The starting design was a 72-residue helical minibinder, modelled against a histidine phosphatase family protein from Propionibacteriaceae, possibly a single domain of it. All structures and outcomes here were computed, and none was measured in an assay.

Target sequence: MTRIALVRHGQTSWNAANRFQGSSDVELNDIGRDQARQGAAWLAESLPDAQWDSIRFSPLSRAAETGGIIGDALTIDAQGALPSLTERDWGLAEGLTFEECVERWPQMGEVDEFAARELIPGAEPPDLVIARGRYALSTLVYRFPDAQVIAVSHGTILRLAVNDLLGGQVGFVPNTGVIVLDAWHEDGELAVEFVKKSWDATLSSR

Starting binder sequence: MSKEEIRKLAKKYSPIMRLLLKTVLADADEEGDDDDDDIIEYVELMQYVVPKEDKDQVKELLEILEKARKKK

In silico complex, binder last:
């Protein structure tokens, strides 16, 4: 069994401007760096007996810098990238606001906002994002048996992968929001159990 | 078998298999895990995450990799 603290990176200027980021390598802003320090403080306060064996992060700079800040604050020596934690590629929407997307692809204005995102040309299919997110978790379970690890990733991949595993109860994941799971491999499957999260949301533990 | 040869094999697989293989190989590259035993372990992890209809493709790939390893 591996305990995994999943963290969404801190704020960037594109978060503040409501722009799709995806695979675009946008840096943290100063608010985002402060949020990462707050995330580290939450982990220390909420899991005071945790002995973190490693911190892994998406190679995108906003996630890697968030991971570095948290890892240094918690004195975690074993830090490294894990490419499977990279955000959903948003294709032609990268750099655009939702409103700008609707101007280019008017069909997006005719459905609810989440359904509209599936109309974006070149966006990575959601099943592929889910598979990558699950693969990242399976990799951590394999490499860190009976250990505790922090994984820094992105809003969409975390939401999609965690919802798939827990039955669809995670909504918006805030910047430096933390989801703590226990994960293991059982009978050829990835299994998870929800432990806690750092913000108010409805997660059913059944 | 090289990572480039694996990418060429992936062209015949489903879209999920092709994308996930890119991720698998990227994760292996980041860790410096390049030998055949390491790659087989990374590909084995795909069984935990692929849809039911793609599990046979993972099994086929593992058989190809095992045969290639045995020839060395």
């Amino acid at each position: 069994m591996t305990r995994i603290a999943l963290v969404r990176h801190g704020q960037t200027s594109w978060n503040a401007a409501n722009r799709f980021q995806g695979s675009s390598d946008v840096e943290l802003n100063d608010i985002g760096r402060d949020q990462a320090r707050q995330g580290a403080a939450w982990l220390a306060e909420s899991l005071p007996d945790a002995q973190w064996d490693s911190i892994r992060f998406s190679p995108l700079s906003r996630a890697a810098e968030t991971g570095g800040i948290i890892g240094d604050a918690l004195t975690i020596d074993a830090q490294g990238a894990l490419p499977s934690l990279t955000e959903r590629d948003w294709g032609l929407a990268e750099g655009l606001t939702f409103e700008e997307c609707v101007e280019r692809w008017p069909q997006m204005g005719e459905v609810d906002e989440f359904a509209a995102r599936e109309l974006i040309p070149g966006a990575e299919p959601p099943d592929l994002v889910i598979a990558r997110g699950r693969y990242a978790l399976s990799t951590l379970v394999y490499r860190f048996p009976d250990a505790q690890v922090i994984a820094v990733s992105h809003g969409t991949i975390l939401r999609l992968a965690v919802n798939d595993l827990l039955g669809g109860q995670v909504g918006f994941v805030p910047n430096t929001g933390v989801i703590v799971l226990d994960a293991w491999h059982e009978d050829g499957e990835l299994a998870v159990e929800f432990v806690k999260k750092s913000w108010d949301a409805t997660l059913s533990s059944r | 078998m090289s990572k480039e040869e694996i990418r060429k094999l992936a062209k015949k697989y489903s879209p999920i298999m092709r994308l996930l293989l890119k991720t698998v190989l990227a994760d292996a590259d980041e860790e410096g895990d390049d030998d055949d035993d390491d790659i087989i372990e990374y590909v084995e992890l795909m069984q935990y995450v692929v849809p039911k209809e793609d599990k046979d493709q993972v099994k086929e790939l593992l058989e190809i990799l095992e045969k290639a390893r045995k020839k060395k």

The binder's helix 2 ran across the target's Leu128, Ala131 and Tyr135 toward Pro83, ending in salt bridges to target Arg56 and Arg143. Helix 3 covered target Arg134, Tyr135 and Tyr142 and reached the region around His185. From helix 4, Lys55 paired with target Glu189. Each round of swaps was made on the working design, the best so far, and compared with it.

Round 1 combined p.Ile16Ala + p.Leu45Phe + p.Met46His. Ile16 had touched target Asp127 and Leu128, Leu45 had rested on target Tyr135, Thr139 and Tyr142, and Met46 had also met Tyr135. The swaps were predicted to destabilize the complex severely and were dropped. The binder could not be placed reliably, so no new contacts could be read. Lost nonpolar surface at position 16, crowding at 45 or added polarity at 46 could each have contributed.

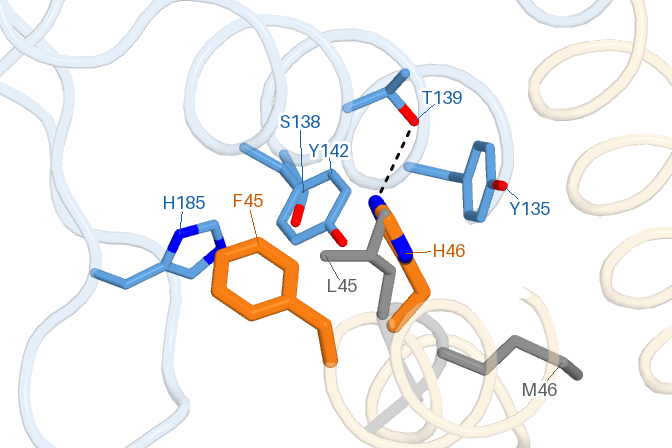
The p.Leu45Phe and p.Met46His swaps near target Tyr135, Thr139 and Tyr142, with old side chains gray, new ones orange and target residues blue. Here and below, any dashes link polar atoms that lie close in one sampled model; the discussion ignores those that don't recur across predictions.

Round 2 tested p.Tyr48Phe in helix 3. The tyrosine lay against target His185, Gly188 and Glu189 and made a hydrogen bond involving the backbone with target Arg134. Predicted stability was essentially unchanged, and the swap was not kept. Phenylalanine preserved all these contacts, suggesting that the hydroxyl added little.

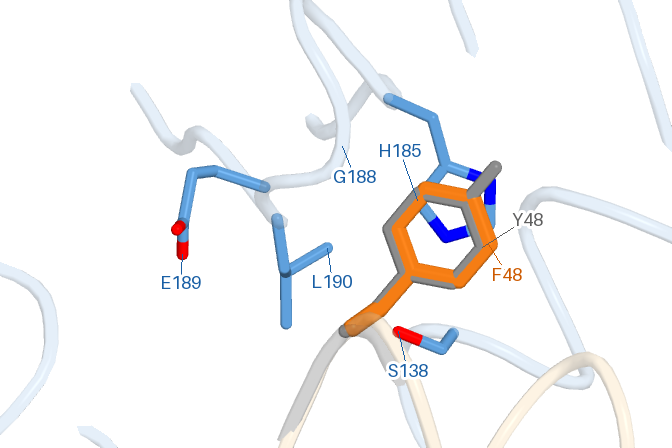
The p.Tyr48Phe swap beside target His185, Gly188 and Glu189.

In round 3, p.Asp56Gly altered a helix 4 residue with no lasting hold on the target. It was predicted neither to stabilize nor to destabilize the complex, and Asp56 stayed. Glycine made no contact either, and its usual cost to a helix was not apparent.

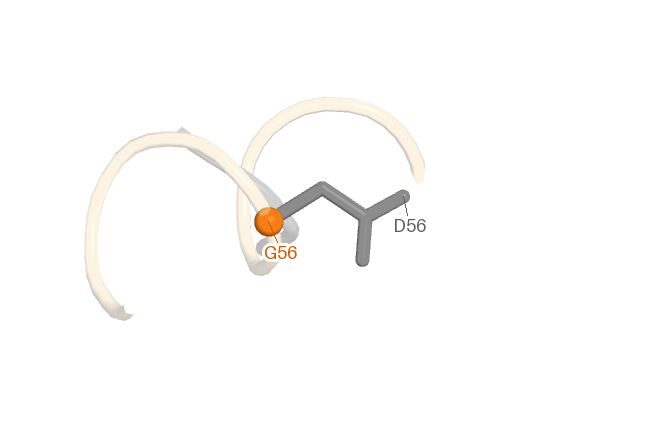
The p.Asp56Gly swap, with no target residue near enough to draw.

Round 4 shortened an acidic side chain with p.Glu31Asp. The glutamate had formed salt bridges with target Arg56 and Arg143 and leaned on the latter. The prediction hardly moved, so Glu31 remained. Aspartate gave up the packing but kept both bridges, while binder Asp27 gained contact with target Tyr135. Either acid could apparently reach the arginines.

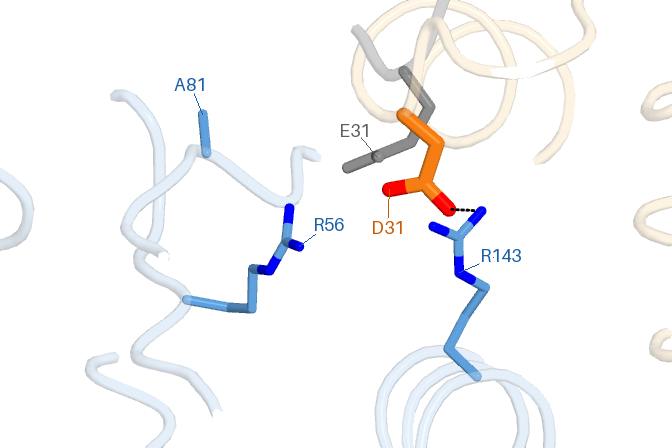
The p.Glu31Asp swap with target Arg56 and Arg143.

Round 5 brought together p.Leu20Tyr + p.Val24Ile + p.Tyr48Phe. Leu20 had sat against target Ala131, Arg132 and Tyr135, Val24 against Tyr135, and Tyr48 by target His185. Strong destabilization was predicted, and the set was discarded. Tyr20 reached only Ala131, Ile24 still met Tyr135, and Phe48 kept its packing but traded its bond with target Arg134 for a backbone bond with Leu190. Since p.Tyr48Phe alone had been neutral, the larger side chains on helix 2 were the likelier cause.

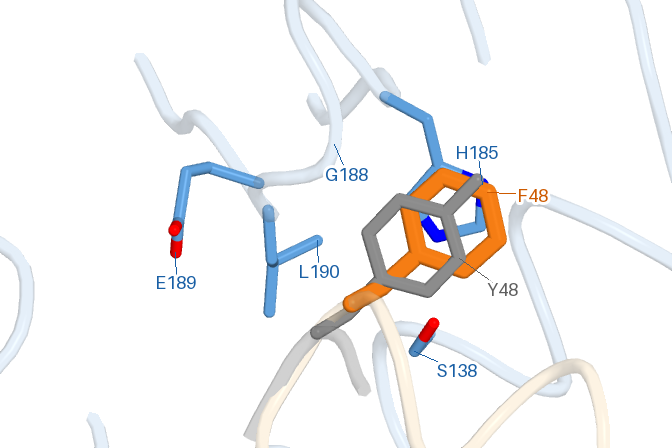
The p.Tyr48Phe swap near target His185, Glu189 and Leu190.

Round 6 introduced p.Glu30Tyr where helix 2 touched target Ala81 and Pro83. This left the complex about as stable as before in the prediction, and it was not adopted. The ring touched the same two residues, so this edge of the site seemed to accept quite different chemistry.

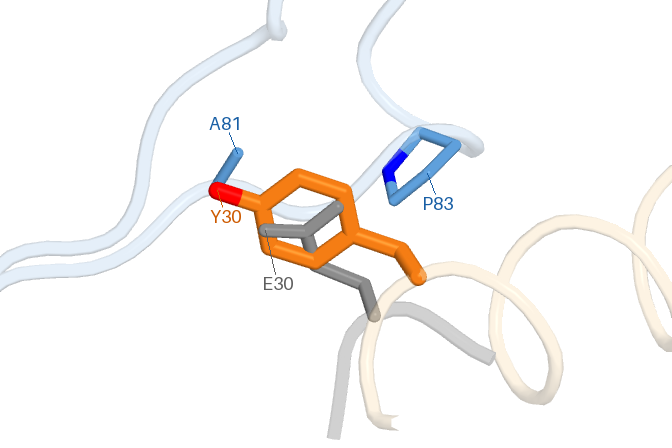
The p.Glu30Tyr swap next to target Ala81 and Pro83.

Round 7 applied p.Asp27Gln + p.Tyr42Met + p.Tyr48Phe. Asp27 had touched target Leu82 and hydrogen-bonded to both the side chain and backbone of Ser84. Tyr42 had bonded to target Arg143 and, through a backbone interaction, to Tyr135, while Tyr48 occupied its site by target His185. Together the swaps were predicted to stabilize the complex, and all three entered the working design.

Gln27 lay against target Leu82 and Pro83 without the Ser84 bonds. Met42 kept only the Tyr135 bond, and Phe48 kept its packing but lost the Arg134 bond. Elsewhere, binder Leu19 took over contact with target Arg132 from Leu20 and Thr23, Thr23 reached target Tyr135, and Val49 reached target Ala131. Removing a charge beside nonpolar target residues may have helped the helices settle despite the lost hydrogen bonds, but no single swap could be credited.

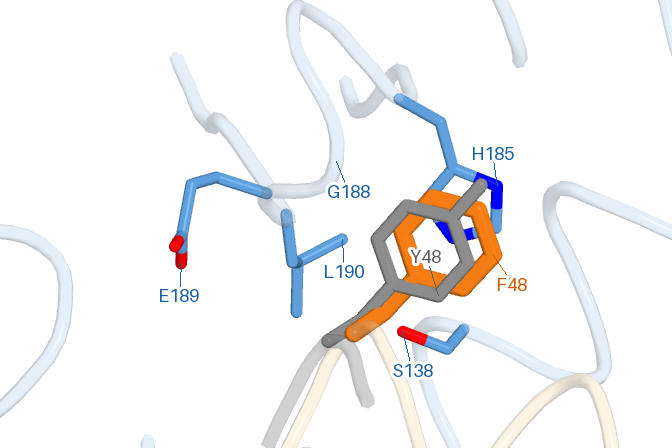
The p.Tyr48Phe swap with target Ser138, His185 and Gly188.

In round 8, p.Val49Tyr enlarged a helix 3 residue nestled among target Ala131, Arg134 and Tyr135. A large loss of stability was predicted, and valine was retained. No dependable binding arrangement emerged. A space suited to valine probably could not hold a phenol ring without forcing the helix away.

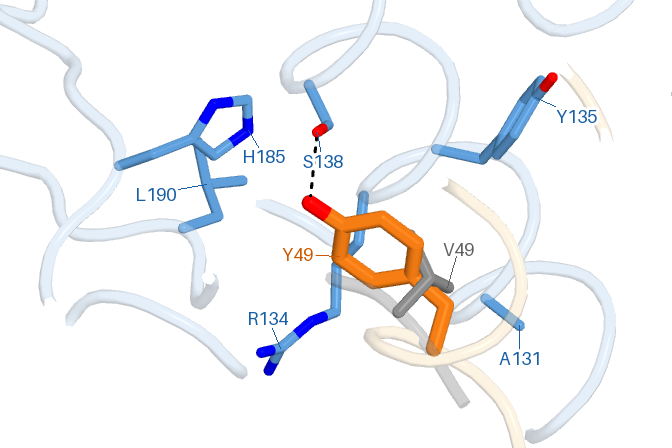
The p.Val49Tyr swap among target Ala131, Arg134 and Tyr135.

Round 9 made p.Ser2Val in helix 1, where serine had no persistent contact with the target. The swap was predicted to stabilize the complex and joined the working design. Valine stayed off the target too, but binder Phe48 regained its bond with target Arg134, and Lys55 added one to the backbone of target Gly188. The contacts did not explain how so remote a swap had this effect.

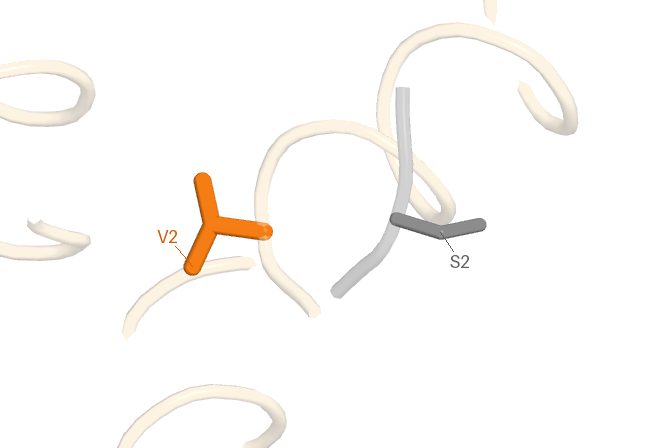
The p.Ser2Val swap, with the old binder laid onto the new pose and no target residue close enough to draw.

Round 10 tried p.Glu30Leu + p.Leu45Tyr + p.Phe48Tyr. Glu30 had bordered target Ala81 and Pro83, Leu45 target Tyr135, Thr139 and Tyr142, and Phe48 target His185, Gly188 and Glu189. The combination was predicted to destabilize the complex and was set aside. Leu30 and Tyr45 kept their predecessors' partners, while Tyr48 added target Tyr142 and shifted its bond from Arg134 to Leu190. Binder Glu41 lost its bond to Tyr142, and Val49 left target Ala131. A ring at position 45 may have displaced helix 3, which would also fit round 1.

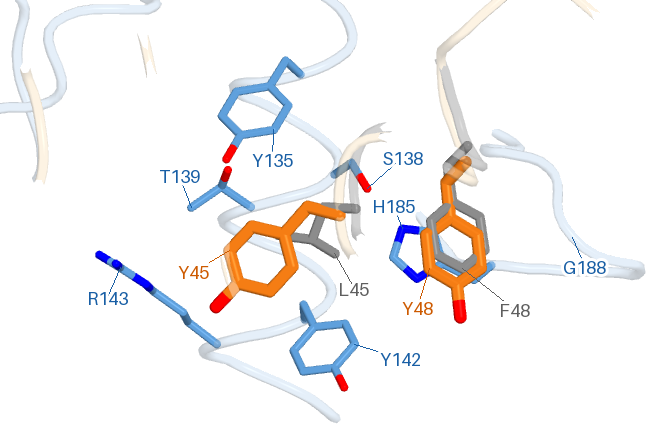
The p.Phe48Tyr and p.Leu45Tyr swaps near target Tyr135, Tyr142 and His185.

Round 11 changed helix 2 with p.Leu19Ala + p.Leu20Tyr + p.Glu31Ala. Leu19 had covered target Leu128 and Arg132, Leu20 had covered target Ala131 and Tyr135, and Glu31 had paired with target Arg143. Predicted stability fell, so the working design stood. Ala19 reached only Leu128, Tyr20 kept both partners, and Ala31 came away from the target. Binder Val24 and Gln27 gained contacts, but Leu45, Phe48 and Val49 each lost one. Reduced packing, the missing salt bridge and the bulkier ring were all plausible causes.

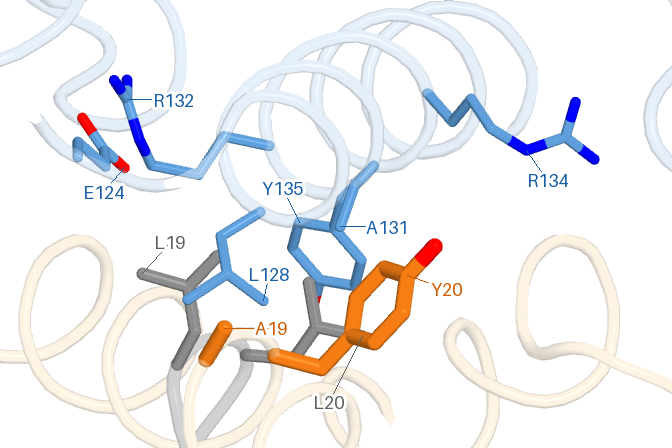
The p.Leu20Tyr and p.Leu19Ala swaps facing target Leu128, Ala131, Arg132 and Tyr135.

Round 12 comprised p.Leu20Ser + p.Gln27Met + p.Glu30Ile. Leu20 had lain on target Ala131 and Tyr135, Gln27 on target Leu82 and Pro83, and Glu30 on target Ala81 and Pro83. These swaps were predicted to destabilize the complex sharply, and none was kept. Ser20 no longer held the target, Met27 touched Pro83 and Tyr135, and Ile30 touched only Pro83. A small polar residue at position 20 probably left a gap over nonpolar surface, though the other swaps may have shared the blame.

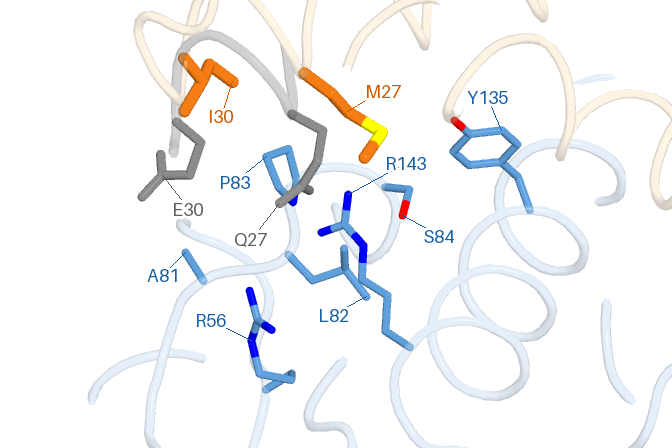
The p.Gln27Met and p.Glu30Ile swaps near target Ala81, Pro83 and Tyr135.

Round 13 reversed a charge in helix 4 with p.Glu53Lys, at a residue that did not steadily engage the target. The predicted effect was negligible, and Glu53 stayed. Lysine found no partner either, which probably explained the indifference.

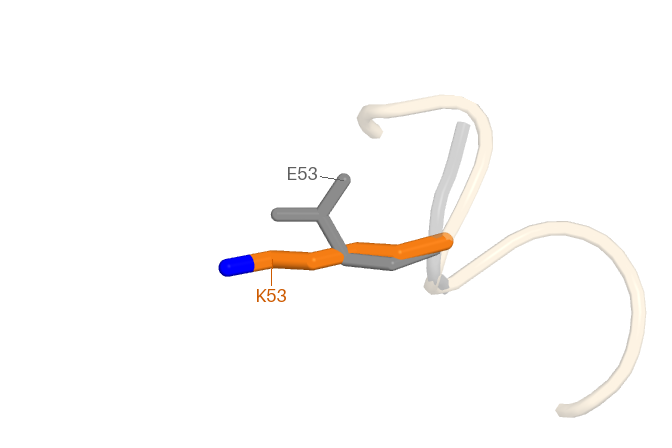
The p.Glu53Lys swap, with no target residue within drawing range.

Round 14 joined p.Ile16Leu + p.Phe48Gln + p.Lys55Leu. Ile16 had touched target Leu128, Phe48 had lain against target His185, Gly188 and Glu189, and Lys55 had bonded to both Gly188 and Glu189. The complex was predicted to be far less stable, and the swaps were rejected. Leu16 still met Leu128, and Gln48 touched His185 and Gly188 and bonded to the Glu189 backbone. Leu55 lost the target entirely, while binder Leu20 and Val49 both left target Ala131. Losing the ring and the salt bridge together probably loosened the hold on this target loop.

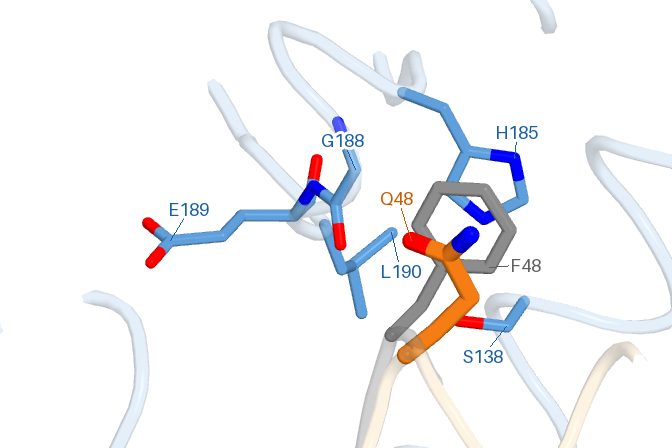
The p.Phe48Gln swap beside target His185, Gly188 and Glu189.

Round 15 used p.Leu20Ala + p.Leu45Phe + p.Phe48Tyr. The two leucines had shared target Tyr135, with Leu20 also on Ala131 and Leu45 on Thr139 and Tyr142, while Phe48 adjoined target His185. The predicted destabilization was large, and the working design was retained. No trustworthy placement of the binder was found. Shrinking one leucine and enlarging the other may have spoiled the fit around Tyr135.

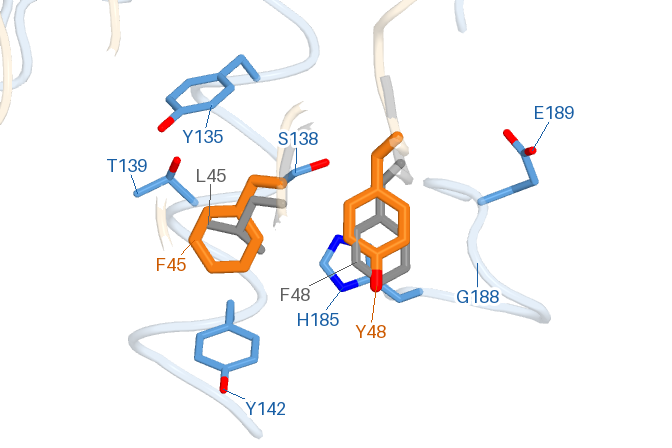
The p.Phe48Tyr and p.Leu45Phe swaps near target Tyr135, Thr139, Tyr142 and His185.

Round 16 made p.Phe48Tyr alone, at the ring that rested on target His185, Gly188 and Glu189 and bonded with Arg134. Stability was predicted to stay level, so Phe48 remained. Tyrosine reproduced every contact, echoing round 2 and suggesting that the accompanying swaps caused the losses in rounds 10 and 15.

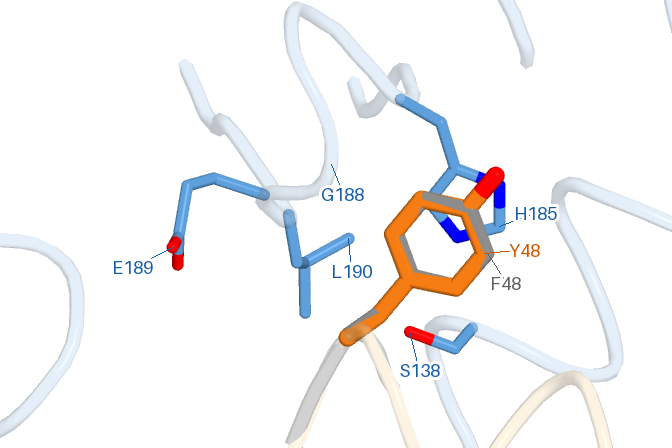
The p.Phe48Tyr swap with target His185, Gly188 and Glu189.

In round 17, p.Glu41Ala removed a helix 3 side chain that hydrogen-bonded to target Tyr142. No appreciable change in stability was predicted, and the swap was not carried forward. Alanine rested against Tyr142 instead, and binder Met46 lost touch with target Tyr135. The hydrogen bond seemed dispensable, perhaps because water could replace it.

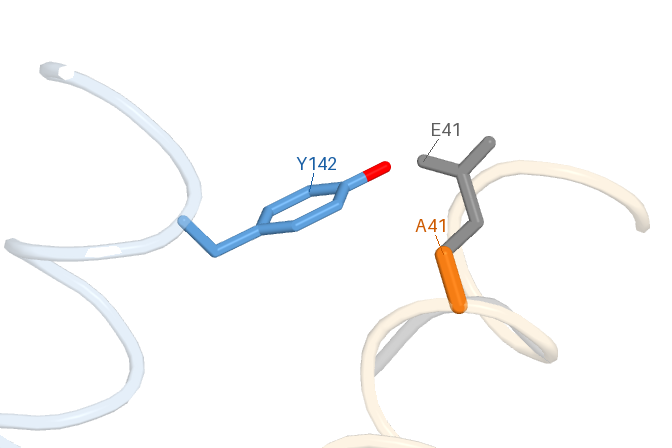
The p.Glu41Ala swap next to target Tyr142.

The best design overall was the one reached in round 9, carrying p.Ser2Val + p.Asp27Gln + p.Tyr42Met + p.Tyr48Phe. It was predicted to form a more stable complex than the starting design, with a confidently modelled interface.

Final binder sequence: MVKEEIRKLAKKYSPIMRLLLKTVLAQADEEGDDDDDDIIEMVELMQFVVPKEDKDQVKELLEILEKARKKK

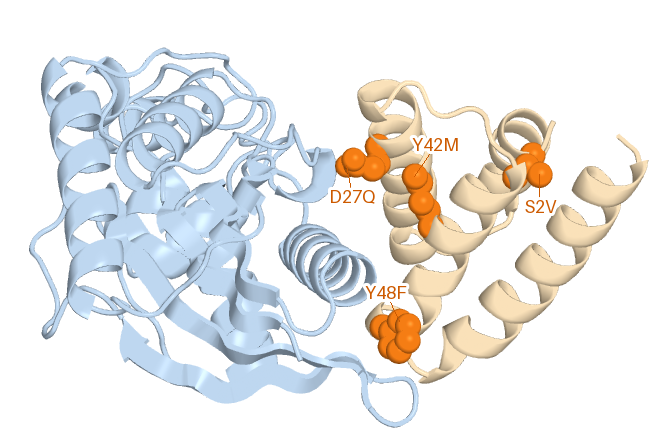
The whole final complex, with the target pale blue, the binder pale orange and the side chains that differ from the start as orange spheres.

Against this target, the predictions favored closely fitted aliphatic side chains around its Ala131 and Tyr135: leucine at binder positions 20 and 45 and valine at 49. Rings at these positions, and small residues at 20, were the changes to avoid, although only p.Val49Tyr was tested alone. Binder Ile16 and Leu19 extended the nonpolar patch over target Leu128. Position 48 took either phenylalanine or tyrosine beside target His185, with binder Lys55 pairing with target Glu189, and replacing ring and lysine together was disfavored. At the other end, either acid at position 31 could pair with target Arg143. Gln27 and Met42 were favored as part of a group, and Val2 for reasons that remained unclear. Binder positions 30, 41, 53 and 56 tolerated the single swaps tried, so the predictions left more freedom at the rim and away from the interface than at its center.